Fitting a nanobody to a helical face of an actinomycete monooxygenase

The site on this actinomycete monooxygenase poses a problem of mixed chemistry. A helical stretch presents leucine, proline, alanine and glycine, which offer little beyond shape and nonpolar surface, while aromatic and charged residues lie around it. A binder has to shed water over the first kind of surface and still accommodate the second.

The target sequence is: MTVTVLMDIPLRADTADVDAAFLHDLPATAGFPGNELTEVLSDESRPGTLTLLTRWASGAAYDEYVAWRRTPEGATRLPDIAAGPPSVRRFSSRLSFDET

The starting nanobody is: QVQLVESGGGLVQAGGSLRLSCAASGSLDSKYVMGWYRQAPGKQRELVAAINTKGRAMYADSVKGRFTLSRDNAKNTVYLQMNSLKPEDTAVYYCNVTSRKQYWGQGTQVTVSS

The predicted pose of the binder on its target:
């Protein structure tokens, strides 16, 4: 069963290279086994927060990705841009209308 | 395990062009991202361009409109066409394959003289 994960990242007020940090990290997310979608979103009503949207083939695939990000090789540049810890919400698909 | 073979670097005058290639061989996962990072002396390694297996590419802002990344699925090879080169593009360029593990090429020097 697919899972969708929203990670809200509060940005530091004085962050000059937000896109560069994400661009550095995103290829590893998008290429990780089971990743189906990777997108960084701006919340138009909350300009101080970015949301990383990912979709995964299974919860197990997401769990493996998270474990990898905890290793030295998987470390991100999020500390360079984040004002505090990200908040994470994980969703299972309930209803969808999609093409094959 | 994955092996990466890079080619195409060298010395070029500002405004010139180079084409880098990187061929991947070995045990590739079905899902991976290939691309190029670069590192100039004294600077952090930065993404230049990356492309997924469906042919969708992303680029650093500093190279958009000048560099084009493409792939040949049959050969597991990516090509970085670098046009309108500037001295600030001078760096060692590393091919990367990213999946459960990351694999890096040996690096190829690109030098852009003014």
């Amino acid at each position: 069963m697919t899972v969708t994960v929203l990670m809200d990242i509060p940005l530091r007020a004085d962050t000059a290279d937000v896109d560069a940090a994400f661009l550095h990290d995103l290829p590893a997310t998008a290429g990780f086994p089971g990743n189906e979608l990777t997108e960084v979103l701006s919340d138009e009503s909350r300009p101080g927060t970015l949301t990383l949207l990912t979709r995964w083939a299974s919860g197990a695939a997401y769990d493996e990705y998270v474990a990898w990000r905890r290793t030295p090789e998987g470390a991100t540049r999020l500390p360079d841009i984040a004002a505090g810890p990200p908040s994470v919400r994980r969703f299972s698909s309930r209803l969808s209308f999609d093409e094959t | 395990q994955v092996q990466l073979v890079e080619s195409g670097g060298g010395l070029v005058q500002a405004g010139g062009s180079l084409r880098l290639s990187c061929a991947a061989s070995g045990s590739l996962d079905s899902k991976y991202v290939m691309g190029w990072y670069r590192q100039a002396p004294g600077k952090q390694r930065e993404l230049v361009a990356a492309i997924n297996t469906k042919g969708r590419a992303m680029y650093a802002d500093s190279v958009k409109g000048r560099f084009t990344l493409s792939r040949d699925n049959a050969k597991n090879t990516v090509y970085l066409q670098m046009n309108s080169l500037k001295p600030e593009d001078t760096a060692v360029y590393y091919c990367n394959v990213t999946s459960r593990k990351q694999y890096w090429g040996q690096g190829t020097q690109v030098t852009v003289s003014s």

Residues are numbered sequentially along each chain, without an antibody numbering scheme. All the complexes here are computed models, and every binding outcome is a prediction drawn from them, with nothing measured.

At the outset, the nanobody's V33, L47, A50 and T98 surround target P27. Its framework residues Y37 and R45 hydrogen-bond to target H24, and its CDR3 reaches toward target P33, E64 and W68. Each candidate is built from the working design, the best so far, and compared with it.

The first candidate is V33L+K101N. V33, in CDR1, rests against target P27, A30 and G31, while K101 in CDR3 only grazes target E73. The modelled interaction gets much weaker, and no reliable pose emerges. Leucine may be too long for a spot so near the target's backbone, though the lost positive charge could also matter.

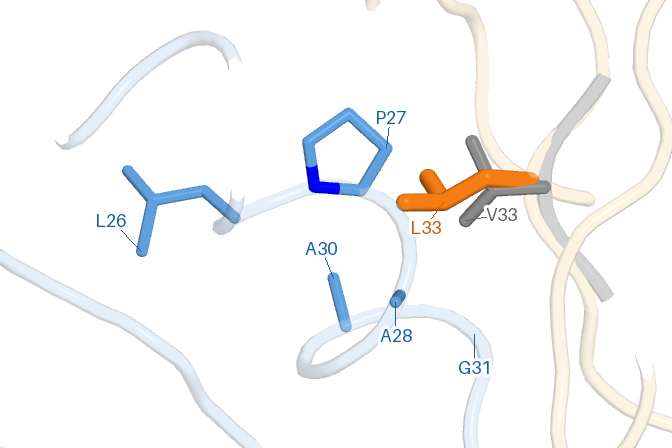
V33L laid onto the earlier pose near target P27, A30 and G31, with the old side chain gray, the new one orange and target residues blue. Each close-up shows one of several predicted models, with close polar atoms joined by dashes; the discussion ignores those that don't recur across predictions.

In Y32F+T98E, the CDR1 tyrosine being replaced brushes target G31, and the CDR3 threonine lies against target P27 and A28. By the model, this candidate is far less likely to bind, with no convincing placement. Burying a carboxylate against proline and alanine is probably costlier than removing a peripheral hydroxyl.

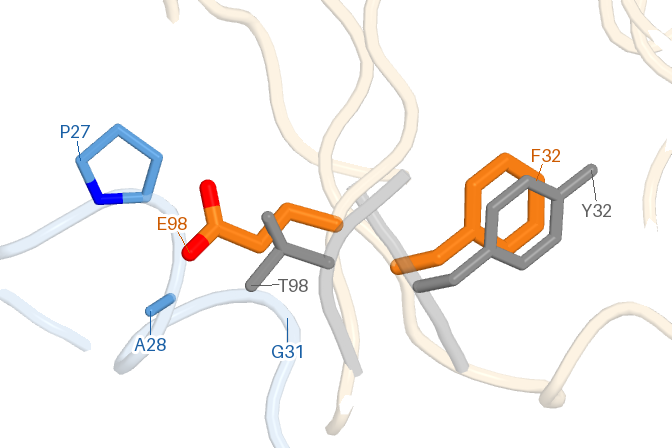
T98E and Y32F with target P27, A28 and G31.

A50E+S99Q changes a CDR2 alanine that contacts target P27 and a CDR3 serine that skims target G31, F32 and P33. Predicted binding falls sharply, and the complex is too uncertain to read. Again an acid is directed at P27, which has nothing to compensate the charge, although the glutamine may contribute.

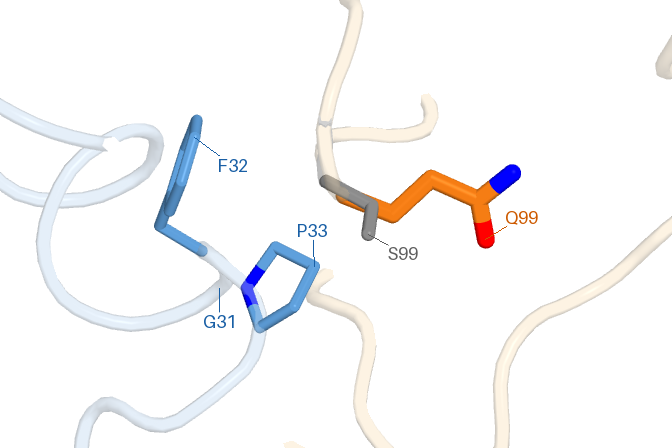
S99Q laid onto the earlier pose beside target G31, F32 and P33.

Next comes D29L+R100H+Q102E. D29 in CDR1 hardly reaches target P33. In CDR3, R100 lies on that proline, forms a salt bridge with target E64 and makes a backbone hydrogen bond to target W68, while Q102 makes one to target E73. The modelled interaction weakens greatly, leaving no dependable pose. Histidine is shorter than arginine and mostly neutral, and the new glutamate would sit near an acid, so either could be responsible.

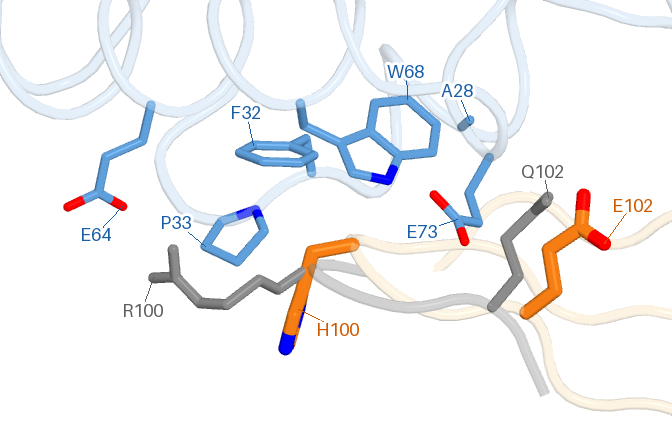
R100H and Q102E with target F32, P33, E64, W68 and E73.

D29Y+R100A puts a ring at the same marginal CDR1 position and trims the arginine that pairs with target E64 to a methyl group. The candidate is much less likely to bind, and the model cannot settle on a complex. Alanine can supply neither the charge nor the long packing surface, which seems the simplest explanation.

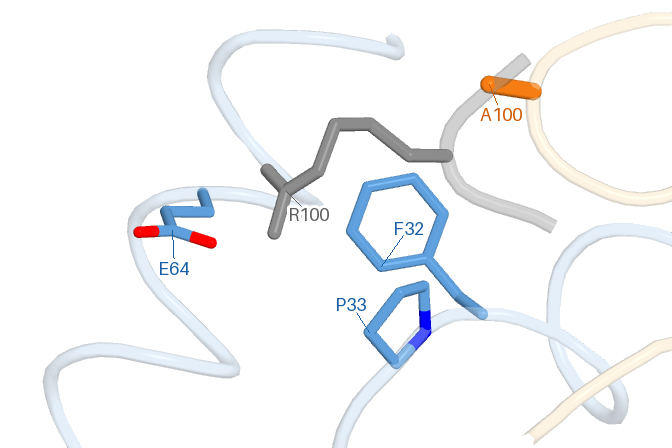
R100A with target F32, P33 and E64.

K31S+R100Y combines another replacement of that arginine with one of CDR1's K31, which contacts target G31 and N35 and hydrogen-bonds to the N35 backbone. The modelled interaction is far weaker, with no credible pose. Tyrosine offers bulk without a salt bridge, and serine lacks lysine's reach, so both ends may suffer.

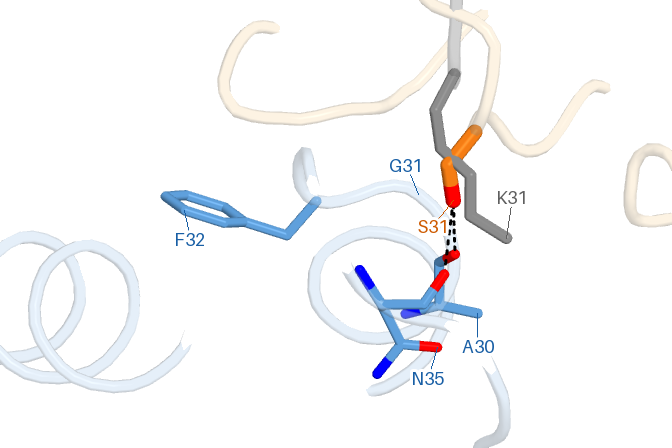
K31S with target A30, G31, F32 and N35.

M58I+R100Y pairs the same tyrosine with a change to CDR2's M58, which leans on target L26. Here too binding is much less likely by the model, and the pose is unresolved. Since K31 is intact this time, suspicion falls on the shared loss of R100.

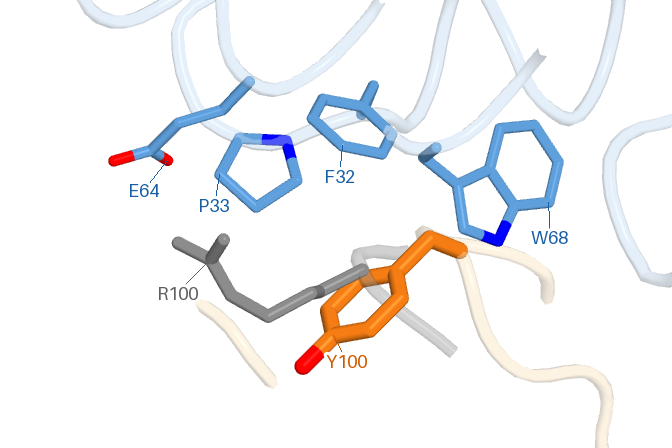
R100Y with target F32, P33, E64 and W68.

M58I+S99P again replaces the methionine on target L26, now along with the serine at the edge of target G31, F32 and P33. The modelled interaction gets stronger, and this becomes the working design. I58 settles against target L23, while P99 only brushes target G31. A branched hydrocarbon suits a leucine surface, and proline may steady CDR3, but their contributions cannot be separated. The result also suggests that isoleucine was not the main trouble in the previous candidate.

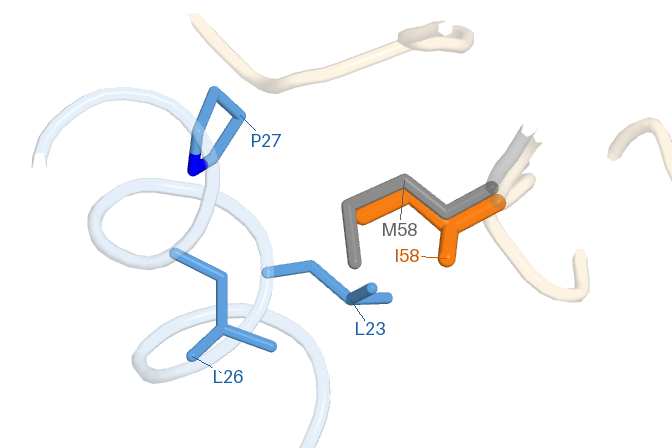
M58I with target L23, L26 and P27.

A50S+R100H adds a hydroxyl to the alanine on target P27 and replaces the arginine, which now covers target F32 as well as P33 and still pairs with E64. The model finds binding far less likely and gives no trustworthy pose. The salt bridge is presumably gone, and a polar group against proline may add to the cost.

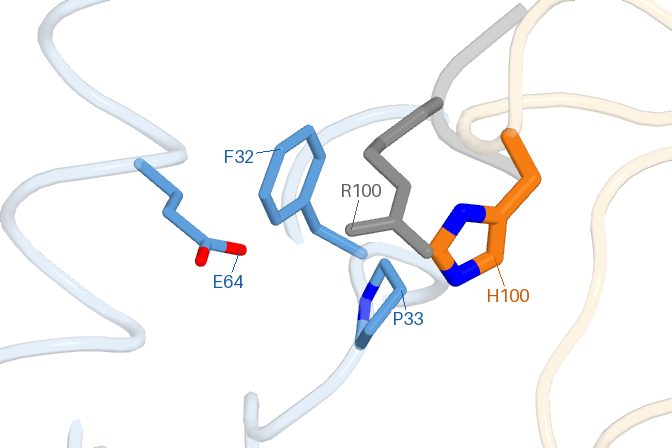
R100H with target F32, P33 and E64.

T98S+P99H alters neighbours in CDR3, the threonine on target P27 and A28 and the proline just touching target G31. The modelled interaction becomes much stronger, and both changes enter the working design. S98 keeps the P27 contact, H99 lies against target P33, and the nanobody's K31 regains its packing on target G31. Removing a methyl may let the loop seat more comfortably while the histidine ring adds surface, though neither change is tested alone.

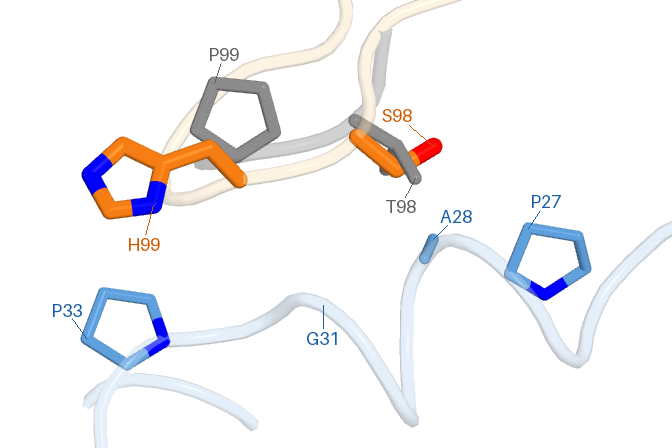
T98S and P99H with target P27, A28, G31 and P33.

Y59E+R100E introduces acids at a CDR2 tyrosine that grazes target L23 and at the arginine spanning target F32, P33 and E64. This time the modelled interaction is far weaker. E59 makes no lasting contact, and E100 retains only P33. Elsewhere, the nanobody's K31, S98 and Q102 come away from target G31, P27 and W68, respectively. Reversing the charge opposite E64 probably turns attraction into repulsion and loosens the surrounding interface.

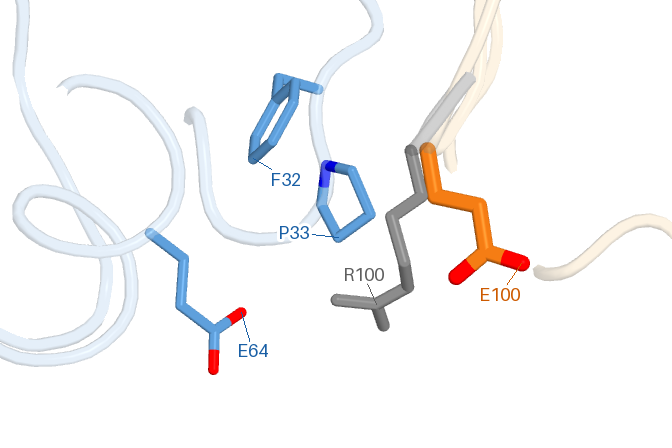
R100E with target F32, P33 and E64.

T53N+Y59E+R100E repeats those substitutions and adds one at CDR2's T53, which has no persistent contact with the target. It is also much less likely to bind by the model, now without a reliable pose. The asparagine evidently does not make up for the likely clash of charges.

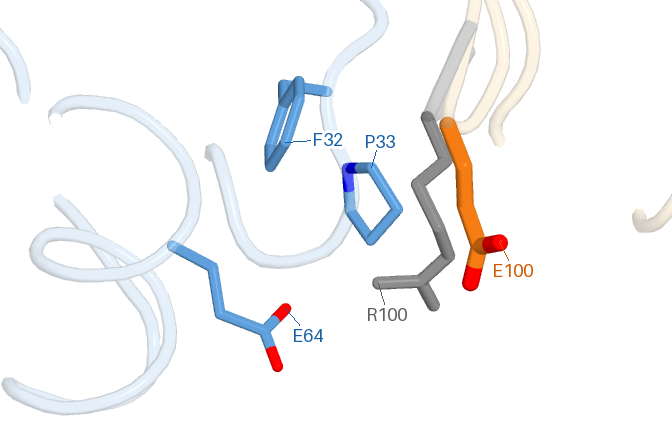
R100E laid onto the earlier pose near target F32, P33 and E64.

I58M+Q102E restores methionine where isoleucine now only lightly touches target L23 and L26, and acidifies the glutamine resting on target W68. Predicted binding drops steeply, and no clear complex forms. Methionine was compatible with the starting pose, so the likelier culprit is a negative charge beside the tryptophan and near target E73.

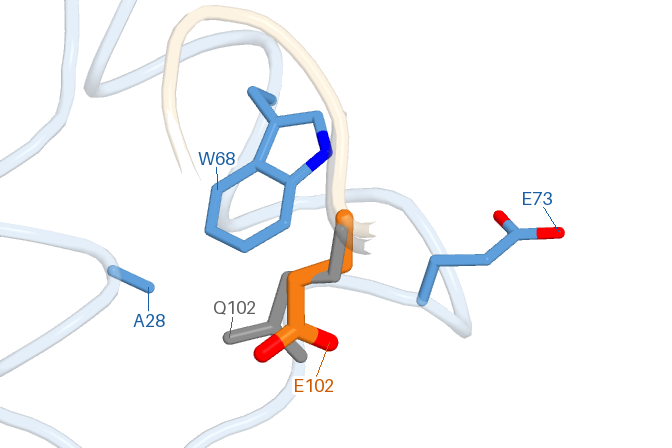
Q102E laid onto the earlier pose near target A28, W68 and E73.

Y32P+Y59E+H99T replaces the tyrosines that skim target G31 and L23, together with the histidine on target P33. The model rates this candidate more likely to bind, and it becomes the working design. P32 has no steady contact, E59 grazes target L23, and T99 brushes target G31, F32 and P33. The nanobody's K31 even loses its packing on target G31 and its hydrogen bonds to the backbone of A30 and N35. The contacts do not explain the gain, though proline might favour a useful CDR1 shape. E59 is at least tolerated here, which points back to R100E in the earlier losses.

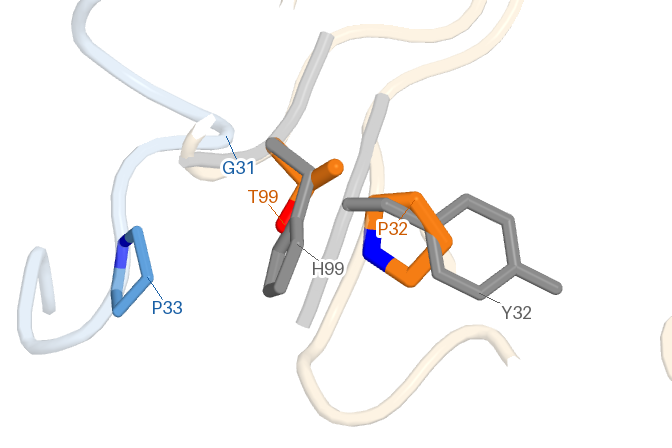
H99T and Y32P with target G31 and P33.

S98P+T99Y changes the serine on target P27 and the threonine at the rim of target G31, F32 and P33. The modelled interaction weakens markedly. P98 contacts target P27 and A28, and Y99 reaches target P33, but the nanobody's I58 loses its hold on target L26. A rigid residue followed by a bulky one may tilt the binder, gaining local contact at the expense of the overall fit.

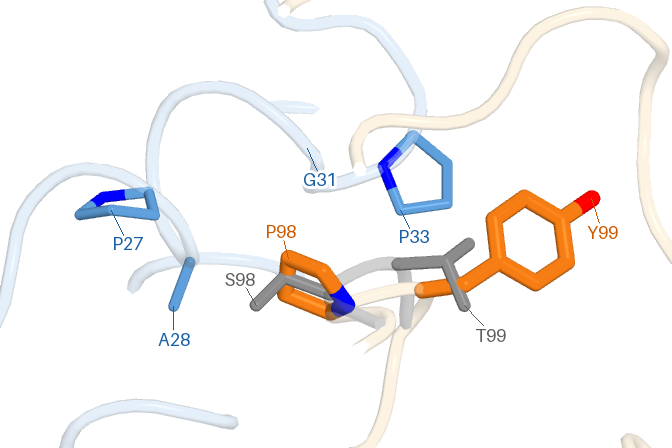
S98P and T99Y with target P27, A28, G31 and P33.

E59Y+Q102H returns tyrosine to the position grazing target L23 and substitutes histidine for the glutamine on target W68. By the model, this candidate is less likely to bind. Y59 remains peripheral, whereas H102 contacts target A28, W68 and E73 and makes a backbone hydrogen bond to E73. This richer set of contacts does not account for the decline, which could come from either change.

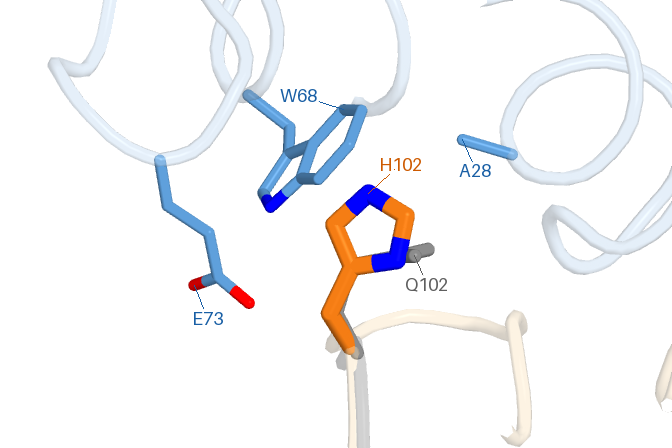
Q102H with target A28, W68 and E73.

I58V+S98F+R100F shortens the isoleucine now seated on target L23 and L26, and puts aromatic rings in place of the serine on target P27 and the arginine paired with target E64. The modelled interaction is much weaker, with no believable pose. Lost packing, crowding at P27 and the missing salt bridge are all plausible causes.

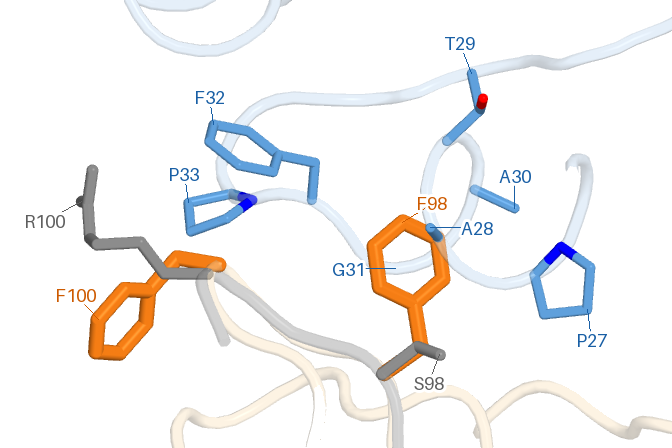
R100F and S98F laid onto the earlier pose near target P27, A28, G31, F32 and P33.

A50L+R100K enlarges the alanine on target P27 and exchanges the arginine on target F32, P33 and E64 for another positive residue. Binding becomes far less likely by the model, and the pose shifts. L50 still meets P27, while K100 lies against target F32 and W68 with no salt bridge. The nanobody's V33 leaves target G31, and Y37 loses both its packing and its hydrogen bond at target H24. Leucine may wedge the surfaces apart, or lysine may be unable to reproduce arginine's geometry.

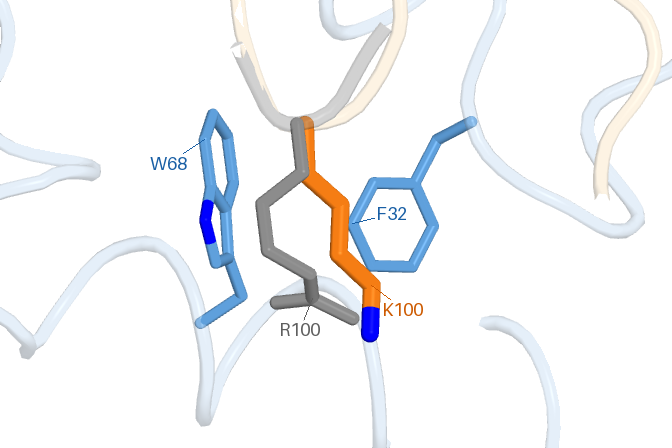
R100K with target F32 and W68, the old binder laid onto the new pose.

The best design overall is therefore the one produced by Y32P+Y59E+H99T. Relative to the start it carries Y32P+M58I+Y59E+T98S+S99T, and it is predicted to be far more likely to bind, with a confidently modelled interface.

Its sequence is: QVQLVESGGGLVQAGGSLRLSCAASGSLDSKPVMGWYRQAPGKQRELVAAINTKGRAIEADSVKGRFTLSRDNAKNTVYLQMNSLKPEDTAVYYCNVSTRKQYWGQGTQVTVSS

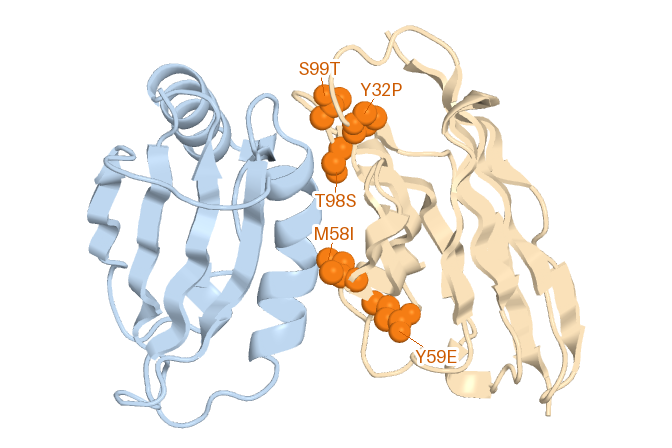
The final complex, with the target pale blue, the binder pale orange and side chains that differ from the start as orange spheres.

For this target, the predictions favor a close, largely nonpolar fit around P27, supplied by the nanobody's V33, L47, A50 and S98. Positions 33, 50 and 98 appear to need compact, uncharged side chains, and isoleucine at 58 suits target L23 and L26. The framework carries a share of the interface too, with Y37 at target H24 and Q44 and R45 at target R77, although these were never varied. Nor was the nanobody's D61, which remains close to the like charge of target D19.

The most consistent preference is for arginine at 100, lying across target F32 and P33 and pairing with E64. Every candidate that replaces it fares much worse in the model, even with lysine, though always alongside other changes. Glutamine at 102 is the favored partner for target W68, while positions 32, 59 and 99 allow more variety. The predictions argue against acids at 50, 98, 100 or 102, against extra bulk around target P27, and against judging a change only by the contacts it adds.